# Fitting an antibody to a four-helix bundle

An aspartate sits on one helix of our target, cradled by the heavy chain loops of an antibody. The target is a four-helix bundle protein from Chryseobacterium, and the surrounding site mixes acidic side chains with leucines and aromatic rings. The binder is an Fv, a pair of heavy and light variable domains. All structures and binding effects here are computed, not measured.

Target sequence: MRDYKRYETWKMTHELVKEIYTISENFPKSELFGLTSQIRRASVSTPTNIAEGCGRSTDKEFARFLEISIGSTNETEYLLFLACDLGFCSEDNLLYLNPKLNIVRQKLIQLRKRLLNNN

Starting design: VH: QVQLVQSGAEVKKPGSSVKVSCKASGYTFSDRSINWVRQAPGQGLEYLGIIFLKLDRTNYNEKFKGRVTITADKSTSTAYMELSSLRSEDTAVYYCARNSYSPGYGFLGFAVWGQGTMVTVSS VL: DVVMTQSPLSLPVTLGQPASISCRSSQSLENSLGNNYLYWFQQRPGQSPRRLIYQASNRASGVPDRFSGSGSGTDFTLKISRVEAEDVGVYYCMQQFQLPITFGQGTKLEIK

Backbone model:
Amino acid sequence: MRDYKRYETWKMTHELVKEIYTISENFPKSELFGLTSQIRRASVSTPTNIAEGCGRSTDKEFARFLEISIGSTNETEYLLFLACDLGFCSEDNLLYLNPKLNIVRQKLIQLRKRLLNNN
Amino acid sequence: QVQLVQSGAEVKKPGSSVKVSCKASGYTFSDRSINWVRQAPGQGLEYLGIIFLKLDRTNYNEKFKGRVTITADKSTSTAYMELSSLRSEDTAVYYCARNSYSPGYGFLGFAVWGQGTMVTVSS
Amino acid sequence: DVVMTQSPLSLPVTLGQPASISCRSSQSLENSLGNNYLYWFQQRPGQSPRRLIYQASNRASGVPDRFSGSGSGTDFTLKISRVEAEDVGVYYCMQQFQLPITFGQGTKLEIK
Repeated sequence: MRDYKRYETWKMTHELVKEIYTISENFPKSELFGLTSQIRRASVSTPTNIAEGCGRSTDKEFARFLEISIGSTNETEYLLFLACDLGFCSEDNLLYLNPKLNIVRQKLIQLRKRLLNNN
Repeated sequence: QVQLVQSGAEVKKPGSSVKVSCKASGYTFSDRSINWVRQAPGQGLEYLGIIFLKLDRTNYNEKFKGRVTITADKSTSTAYMELSSLRSEDTAVYYCARNSYSPGYGFLGFAVWGQGTMVTVSS
Repeated sequence: DVVMTQSPLSLPVTLGQPASISCRSSQSLENSLGNNYLYWFQQRPGQSPRRLIYQASNRASGVPDRFSGSGSGTDFTLKISRVEAEDVGVYYCMQQFQLPITFGQGTKLEIK
């Protein structure tokens, strides 16, 4: 069984989740079960699916979970953009986090490609 | 009208430091990042780094590791860039620039630039 | 770092004729929403850079409509439909997809 903690990408997504929780603490309380819940769930799904995939027996199954992580990264990116457009977070939060989301997505895509090409 | 006004030209010796100021007006200073870019004579644009004023964080181009420091004084709406251990190759025009944001579109790039500050490093 | 490569580096053009400048990035600048974080600037002699195009294809306020941008992913183009004397200067592409922000080498546009 793979150790998800050895993946630098997992470490990056774990830190991104913490940043999302910090930022979303300042969202309007009326959004607690709306946008706040949605962005937290999306951001958590990225490292969660890496960890789930590490528990699978084949590279193809691991790659399937990485595809889910990529989708969750894209969802987090959209929700962060939406939050900024609605005025719930500052443009500086977006400037700070978007490059990190881009790196995470790129690394997940490359890892998934490597797993599929080894077969 | 959004403006960034920089301090005047400086002549420095190798090994010294320079601190360039960038005074902002026409917007809420603490709501926006300030970026620093330089241009050596006859050369292209080179990014130095950014201060995220809302977050009180910075990010520096690793190329300048340990030599660049970006700070701000929110009470005077002024950002600063300090470059230490100056070398002759640090001779350049130094610019501050501010990003623009539009809901629905995101970041529109550097819409506002300072006038530039010539820093000359000569022995 | 994302490497930005412009061509040509020198562009002599006859007044009234079209001009085209290419910019290629070492990786995609397109996010999951389809936004391309590629920007074009004009720098006239002795002046600060001026934003022309944001997010690959959107003309900035006050920029004449003879300027247009196109492209996505890794390949981008700035076009001037009819070059005027005031268009002399150096043109830079810039990416804001990752930190550090990086620029192309510049394209010097001159009138023949």

Numbering runs sequentially along each chain, without an antibody numbering scheme. The aspartate is target Asp92, and the heavy chain covers its neighborhood while the light chain reaches target Glu77, Phe81 and Asn102. Each mutant is built from, and compared with, the best design so far.

## 1. What does light Ser32Gln do?

Prediction: Computed affinity falls, so serine stays. In CDR-L1, the serine rests against target Asn74 and hydrogen bonds to Glu77 through both backbone and side chain. Glutamine gains a bond to the backbone of Asn74 but loses those to Glu77, and neighboring light Leu33 slips off target Tyr78. The longer side chain probably fits this close approach poorly.

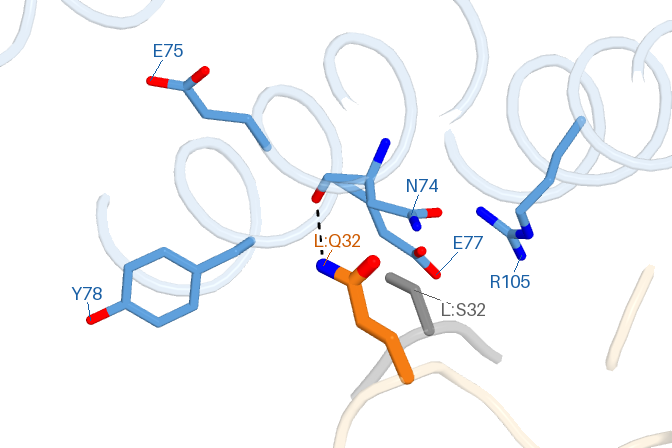
Light Ser32Gln, with the old side chain gray, the new one orange, and target residues including Asn74, Glu77 and Tyr78 blue. In every panel, a dashed line is a polar contact in that particular model; only those that persist from model to model count as bonds in the text.

## 2. How does heavy Leu53Val fare?

Prediction: Modelled affinity falls, and leucine is retained. Either residue at this CDR-H2 position makes a backbone hydrogen bond to target Asp92, but with valine, adjacent heavy Lys54 stops packing against that aspartate. Valine branches close to the backbone and may subtly reshape the loop.

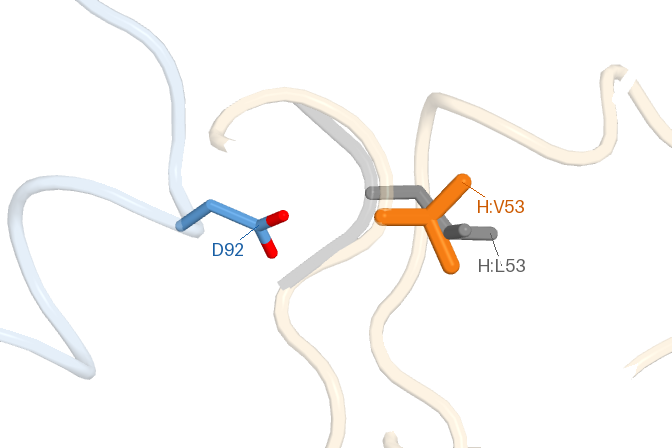
Heavy Leu53Val beside target Asp92.

## 3. What about heavy Tyr105Gln with light Gln98Ser?

Prediction: Expected affinity holds about level, and neither mutation is kept. Heavy position 105, in CDR-H3, only grazes target Phe81 with either side chain. Light Gln98, in CDR-L3, brushes target Pro99, Ile103 and Gln106, while serine brushes just Pro99. Such marginal contacts presumably leave little to lose.

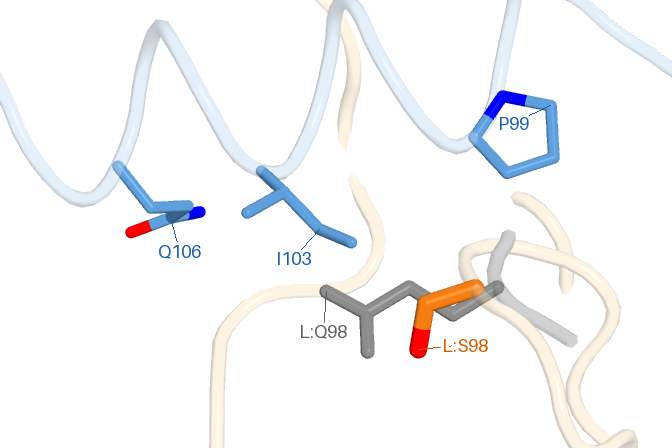
Light Gln98Ser near target Pro99, Ile103 and Gln106.

## 4. What follows from heavy Ser33Asp/Arg57Asp?

Prediction: Computed affinity falls sharply, and the pair is discarded. Heavy Ser33, in CDR-H1, normally makes a backbone hydrogen bond to target Asp92. Heavy Arg57, in CDR-H2, forms a salt bridge with target Glu19 and both bonds to and leans on Tyr96.

The mutant cannot be placed reliably, so its contacts are unknown. Repulsion between the new aspartates and this acidic surface is plausible, though neither mutation can be blamed individually.

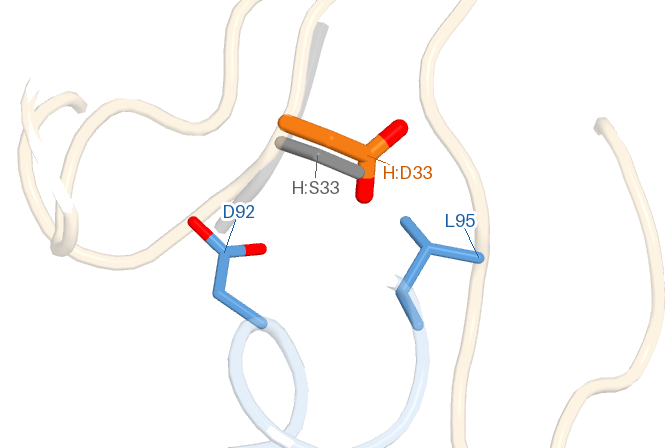
Heavy Ser33Asp with target Asp92 and Leu95.

## 5. How do heavy Gly104Tyr/Tyr105Leu and light Asn31Thr combine?

Prediction: There is a large fall in modelled affinity, and nothing carries forward. Beforehand, heavy Gly104 in CDR-H3 makes a backbone hydrogen bond to target Asp85, and heavy Tyr105 skims target Phe81. Light Asn31, in CDR-L1, bonds to and packs against target Glu77.

No trustworthy arrangement emerges for the mutant. Replacing glycine may restrict a loop shape that the interface needs, but the other mutations could matter too.

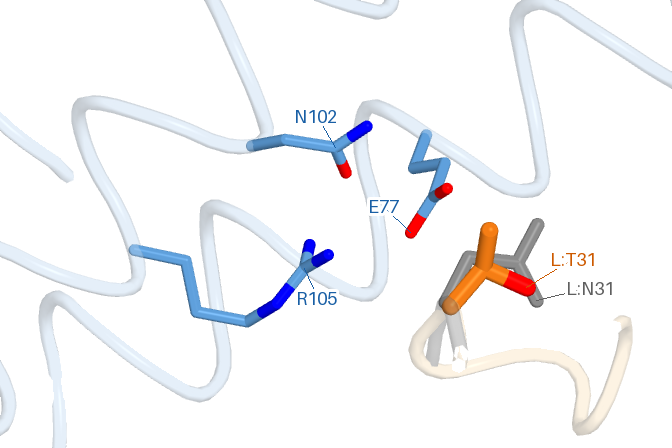
Light Asn31Thr with target Glu77, Asn102 and Arg105.

## 6. What happens with heavy Arg32His and light Leu33Met?

Prediction: Modelled affinity rises, making this the best design so far. In CDR-H1, histidine replaces arginine's salt bridge to target Glu91 with a hydrogen bond. In CDR-L1, methionine keeps leucine's packing against target Tyr78 and Phe81 and also reaches Glu77.

Elsewhere, heavy Tyr101 meets target Phe81 and light Tyr37 bonds to target Asn98, although heavy Ser33 loses its bond to Asp92. Flexible methionine may follow the aromatic surface better, but the gain belongs to the pair.

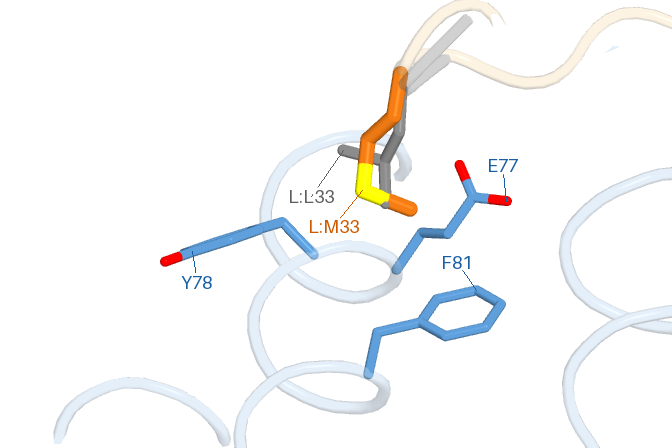
Light Leu33Met against target Glu77, Tyr78 and Phe81.

## 7. Where do heavy Phe52Pro and light Tyr37Asn lead?

Prediction: Expected affinity falls steeply, so both are dropped. The CDR-H2 phenylalanine lies across target Asp92, Leu95 and Tyr96, whereas proline scarcely reaches Asp92 and Leu95. In CDR-L1, asparagine loses tyrosine's hydrogen bond to target Asn98 and finds no lasting replacement. Bonds to target Asp85 and Glu77 also disappear, suggesting that the disturbance spreads beyond the missing rings.

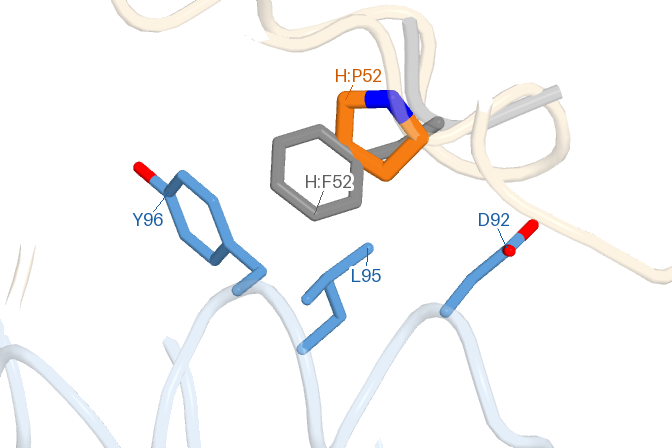
Heavy Phe52Pro beside target Asp92, Leu95 and Tyr96.

## 8. What is the effect of heavy Tyr101Asn/Pro103Tyr?

Prediction: Computed affinity falls a long way, and the mutant is set aside. Before the change, this stretch of CDR-H3 is well engaged. Heavy Tyr101 packs against target Phe81, Cys84, Glu91 and Leu94 and hydrogen bonds to Asp85, on which heavy Pro103 rests.

The mutant's position on the target is uncertain. Asparagine may be too short to replace the ring, and removing proline may loosen the loop.

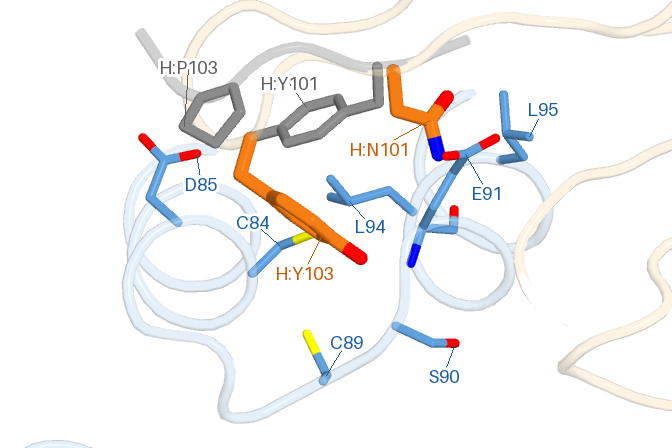
Heavy Tyr101Asn/Pro103Tyr overlaid on the earlier design's pose, near target Cys84, Asp85, Glu91 and Leu94.

## 9. How about heavy Tyr101Arg with light Gln98Leu?

Prediction: This pair brings a rise in expected affinity, and both mutations carry forward. Arginine preserves packing against target Cys84, Glu91 and Leu94, forms a salt bridge with Asp85, and adds hydrogen bonds involving Cys84 and Glu91. The light chain leucine extends glutamine's contact with target Ile103 to Pro99 and Asn102, while light Tyr37 loses its bond to Asn98. Complementary charge and broader nonpolar packing could each contribute.

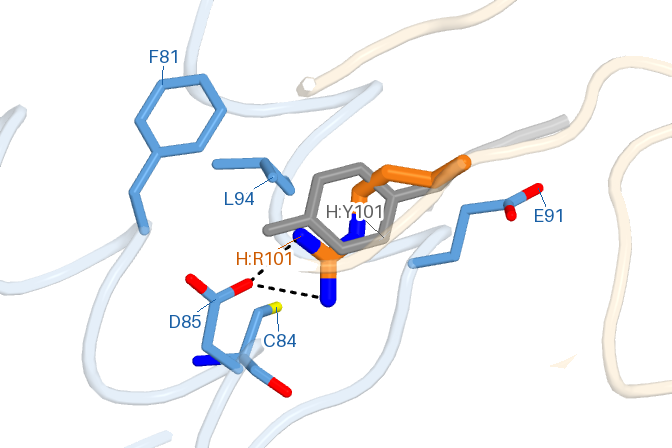
Heavy Tyr101Arg among target Phe81, Cys84, Asp85, Glu91 and Leu94.

## 10. What does heavy Arg57Asn change?

Prediction: Modelled affinity is essentially unchanged, and arginine stays. Asparagine gives up the salt bridge to target Glu19 and the hydrogen bond to Tyr96, which it now only grazes. Meanwhile, heavy Phe107 gains contact with target Phe81. That may compensate, or the salt bridge may be worth little, as is common when water competes for the charges.

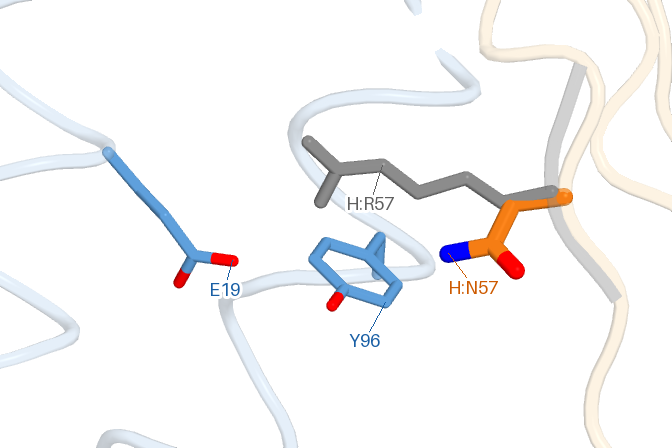
Heavy Arg57Asn near target Glu19 and Tyr96.

## 11. How does heavy Phe107Leu compare?

Prediction: Computed affinity rises, and leucine joins the best design so far. This CDR-H3 position keeps its packing against target Leu94 and Leu95 while letting go of Asn98. Heavy His32 now packs against target Glu91, and heavy Ser33 makes a backbone hydrogen bond to it, though heavy Leu55 leaves target Asn93. The smaller hydrophobic side chain may let CDR-H1 settle closer.

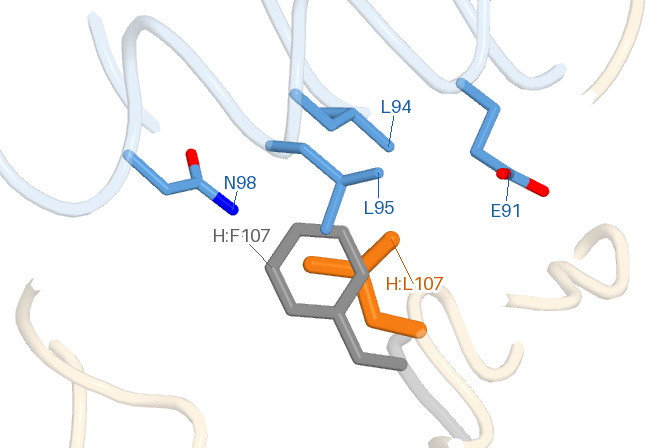
Heavy Phe107Leu with target Glu91, Leu94, Leu95 and Asn98.

## 12. What comes of heavy Arg101Tyr/Ser102Arg?

Prediction: Expected affinity hardly moves, and the pair is not adopted. Tyrosine keeps the packing against target Cys84, Glu91 and Leu94. It loses the Asp85 salt bridge and the backbone bond to Glu91, but hydrogen bonds to the backbone of Cys84 and Asp85. Neither residue at heavy position 102 engages the target consistently, so tyrosine and arginine look like comparable options at heavy 101.

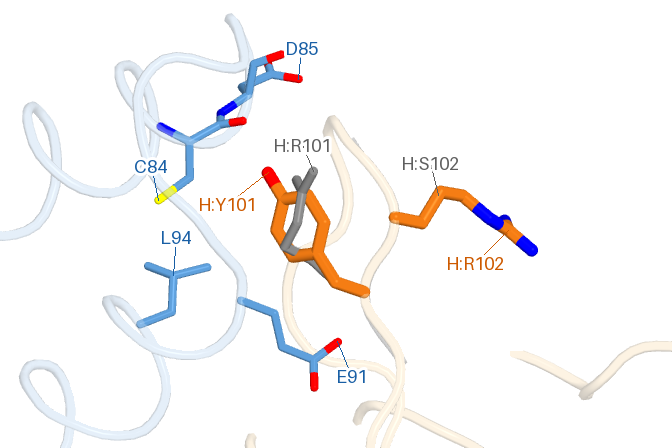
Heavy Arg101Tyr/Ser102Arg near target Cys84, Asp85, Glu91 and Leu94.

## 13. What happens with heavy Pro103Asn/Leu107Thr?

Prediction: Modelled affinity falls markedly, and both mutations are left behind. Proline's faint contact with target Asp85 and leucine's packing against Leu94 and Leu95 vanish, with neither replacement holding on to the target. The Asp85 salt bridge and the CDR-H1 contacts with Glu91 also go, although heavy Ser33 regains its bond to Asp92. Small, polar threonine probably covers the target leucines poorly, but losing proline could also alter CDR-H3.

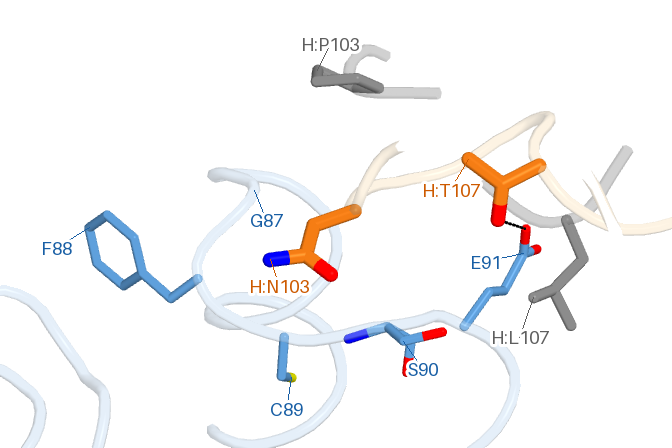
Heavy Pro103Asn/Leu107Thr, with the old binder overlaid on the new pose, near target Gly87 through Glu91.

## 14. How do heavy Arg101Tyr and light Asn35Ile/Ile101Tyr fare?

Prediction: Computed affinity rises, and all three are kept. The heavy chain tyrosine again trades the salt bridge for bonds to the backbone of target Cys84 and Asp85, this time retaining the backbone bond to Glu91. Light Ile35 in CDR-L1 brushes target Phe81, and light Tyr101 in CDR-L3 brushes target Leu95, where their predecessors make no stable contact. These faint additions do not clearly explain the gain.

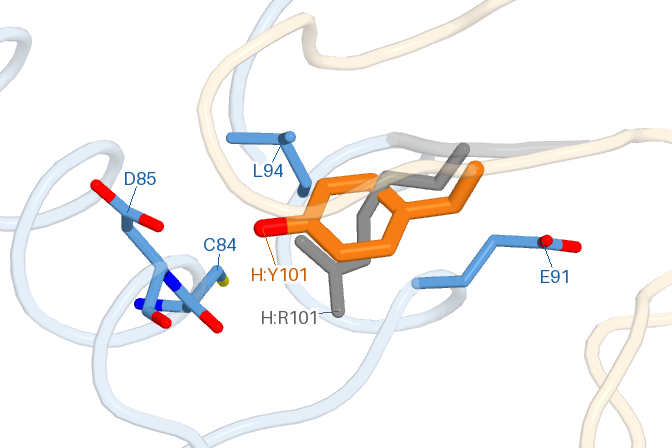
Heavy Arg101Tyr with target Cys84, Asp85, Glu91 and Leu94.

## What this target wants

The best design overall is mutant 14: VH: QVQLVQSGAEVKKPGSSVKVSCKASGYTFSDHSINWVRQAPGQGLEYLGIIFLKLDRTNYNEKFKGRVTITADKSTSTAYMELSSLRSEDTAVYYCARNSYSPGYGLLGFAVWGQGTMVTVSS VL: DVVMTQSPLSLPVTLGQPASISCRSSQSLENSMGINYLYWFQQRPGQSPRRLIYQASNRASGVPDRFSGSGSGTDFTLKISRVEAEDVGVYYCMQQFLLPYTFGQGTKLEIK

It carries heavy Arg32His/Phe107Leu and light Leu33Met/Asn35Ile/Gln98Leu/Ile101Tyr, with heavy 101 back to its original tyrosine. Its predicted affinity is far above the starting design's, and its interface is modelled with confidence.

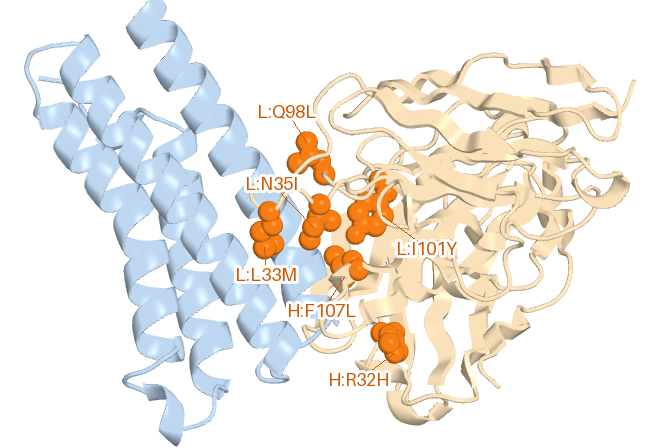
The final complex, with the target pale blue, the binder pale orange, and side chains that differ from the start as orange spheres.

The predictions favor hydrophobic packing bordered by hydrogen bonds to the target's acidic residues. On the heavy chain, that means leucine at 107 over target Leu94 and Leu95, phenylalanine at 52 across Leu95 and Tyr96, and a CDR-H2 backbone that holds Asp92. Heavy 101 suits a long side chain that both packs and bonds, such as tyrosine or arginine.

On the light chain, they favor a small serine at 32 beside target Glu77. Methionine at 33 against target Tyr78 and Phe81, and leucine at 98 against Pro99 and Ile103, also look suitable, though neither is tested alone.

They discourage glutamine at light 32 and valine at heavy 53. Judging from combined mutations, they also argue against adding aspartates opposite this acidic surface, stripping away well-packed side chains, and replacing the glycine or proline at heavy 104 and 103.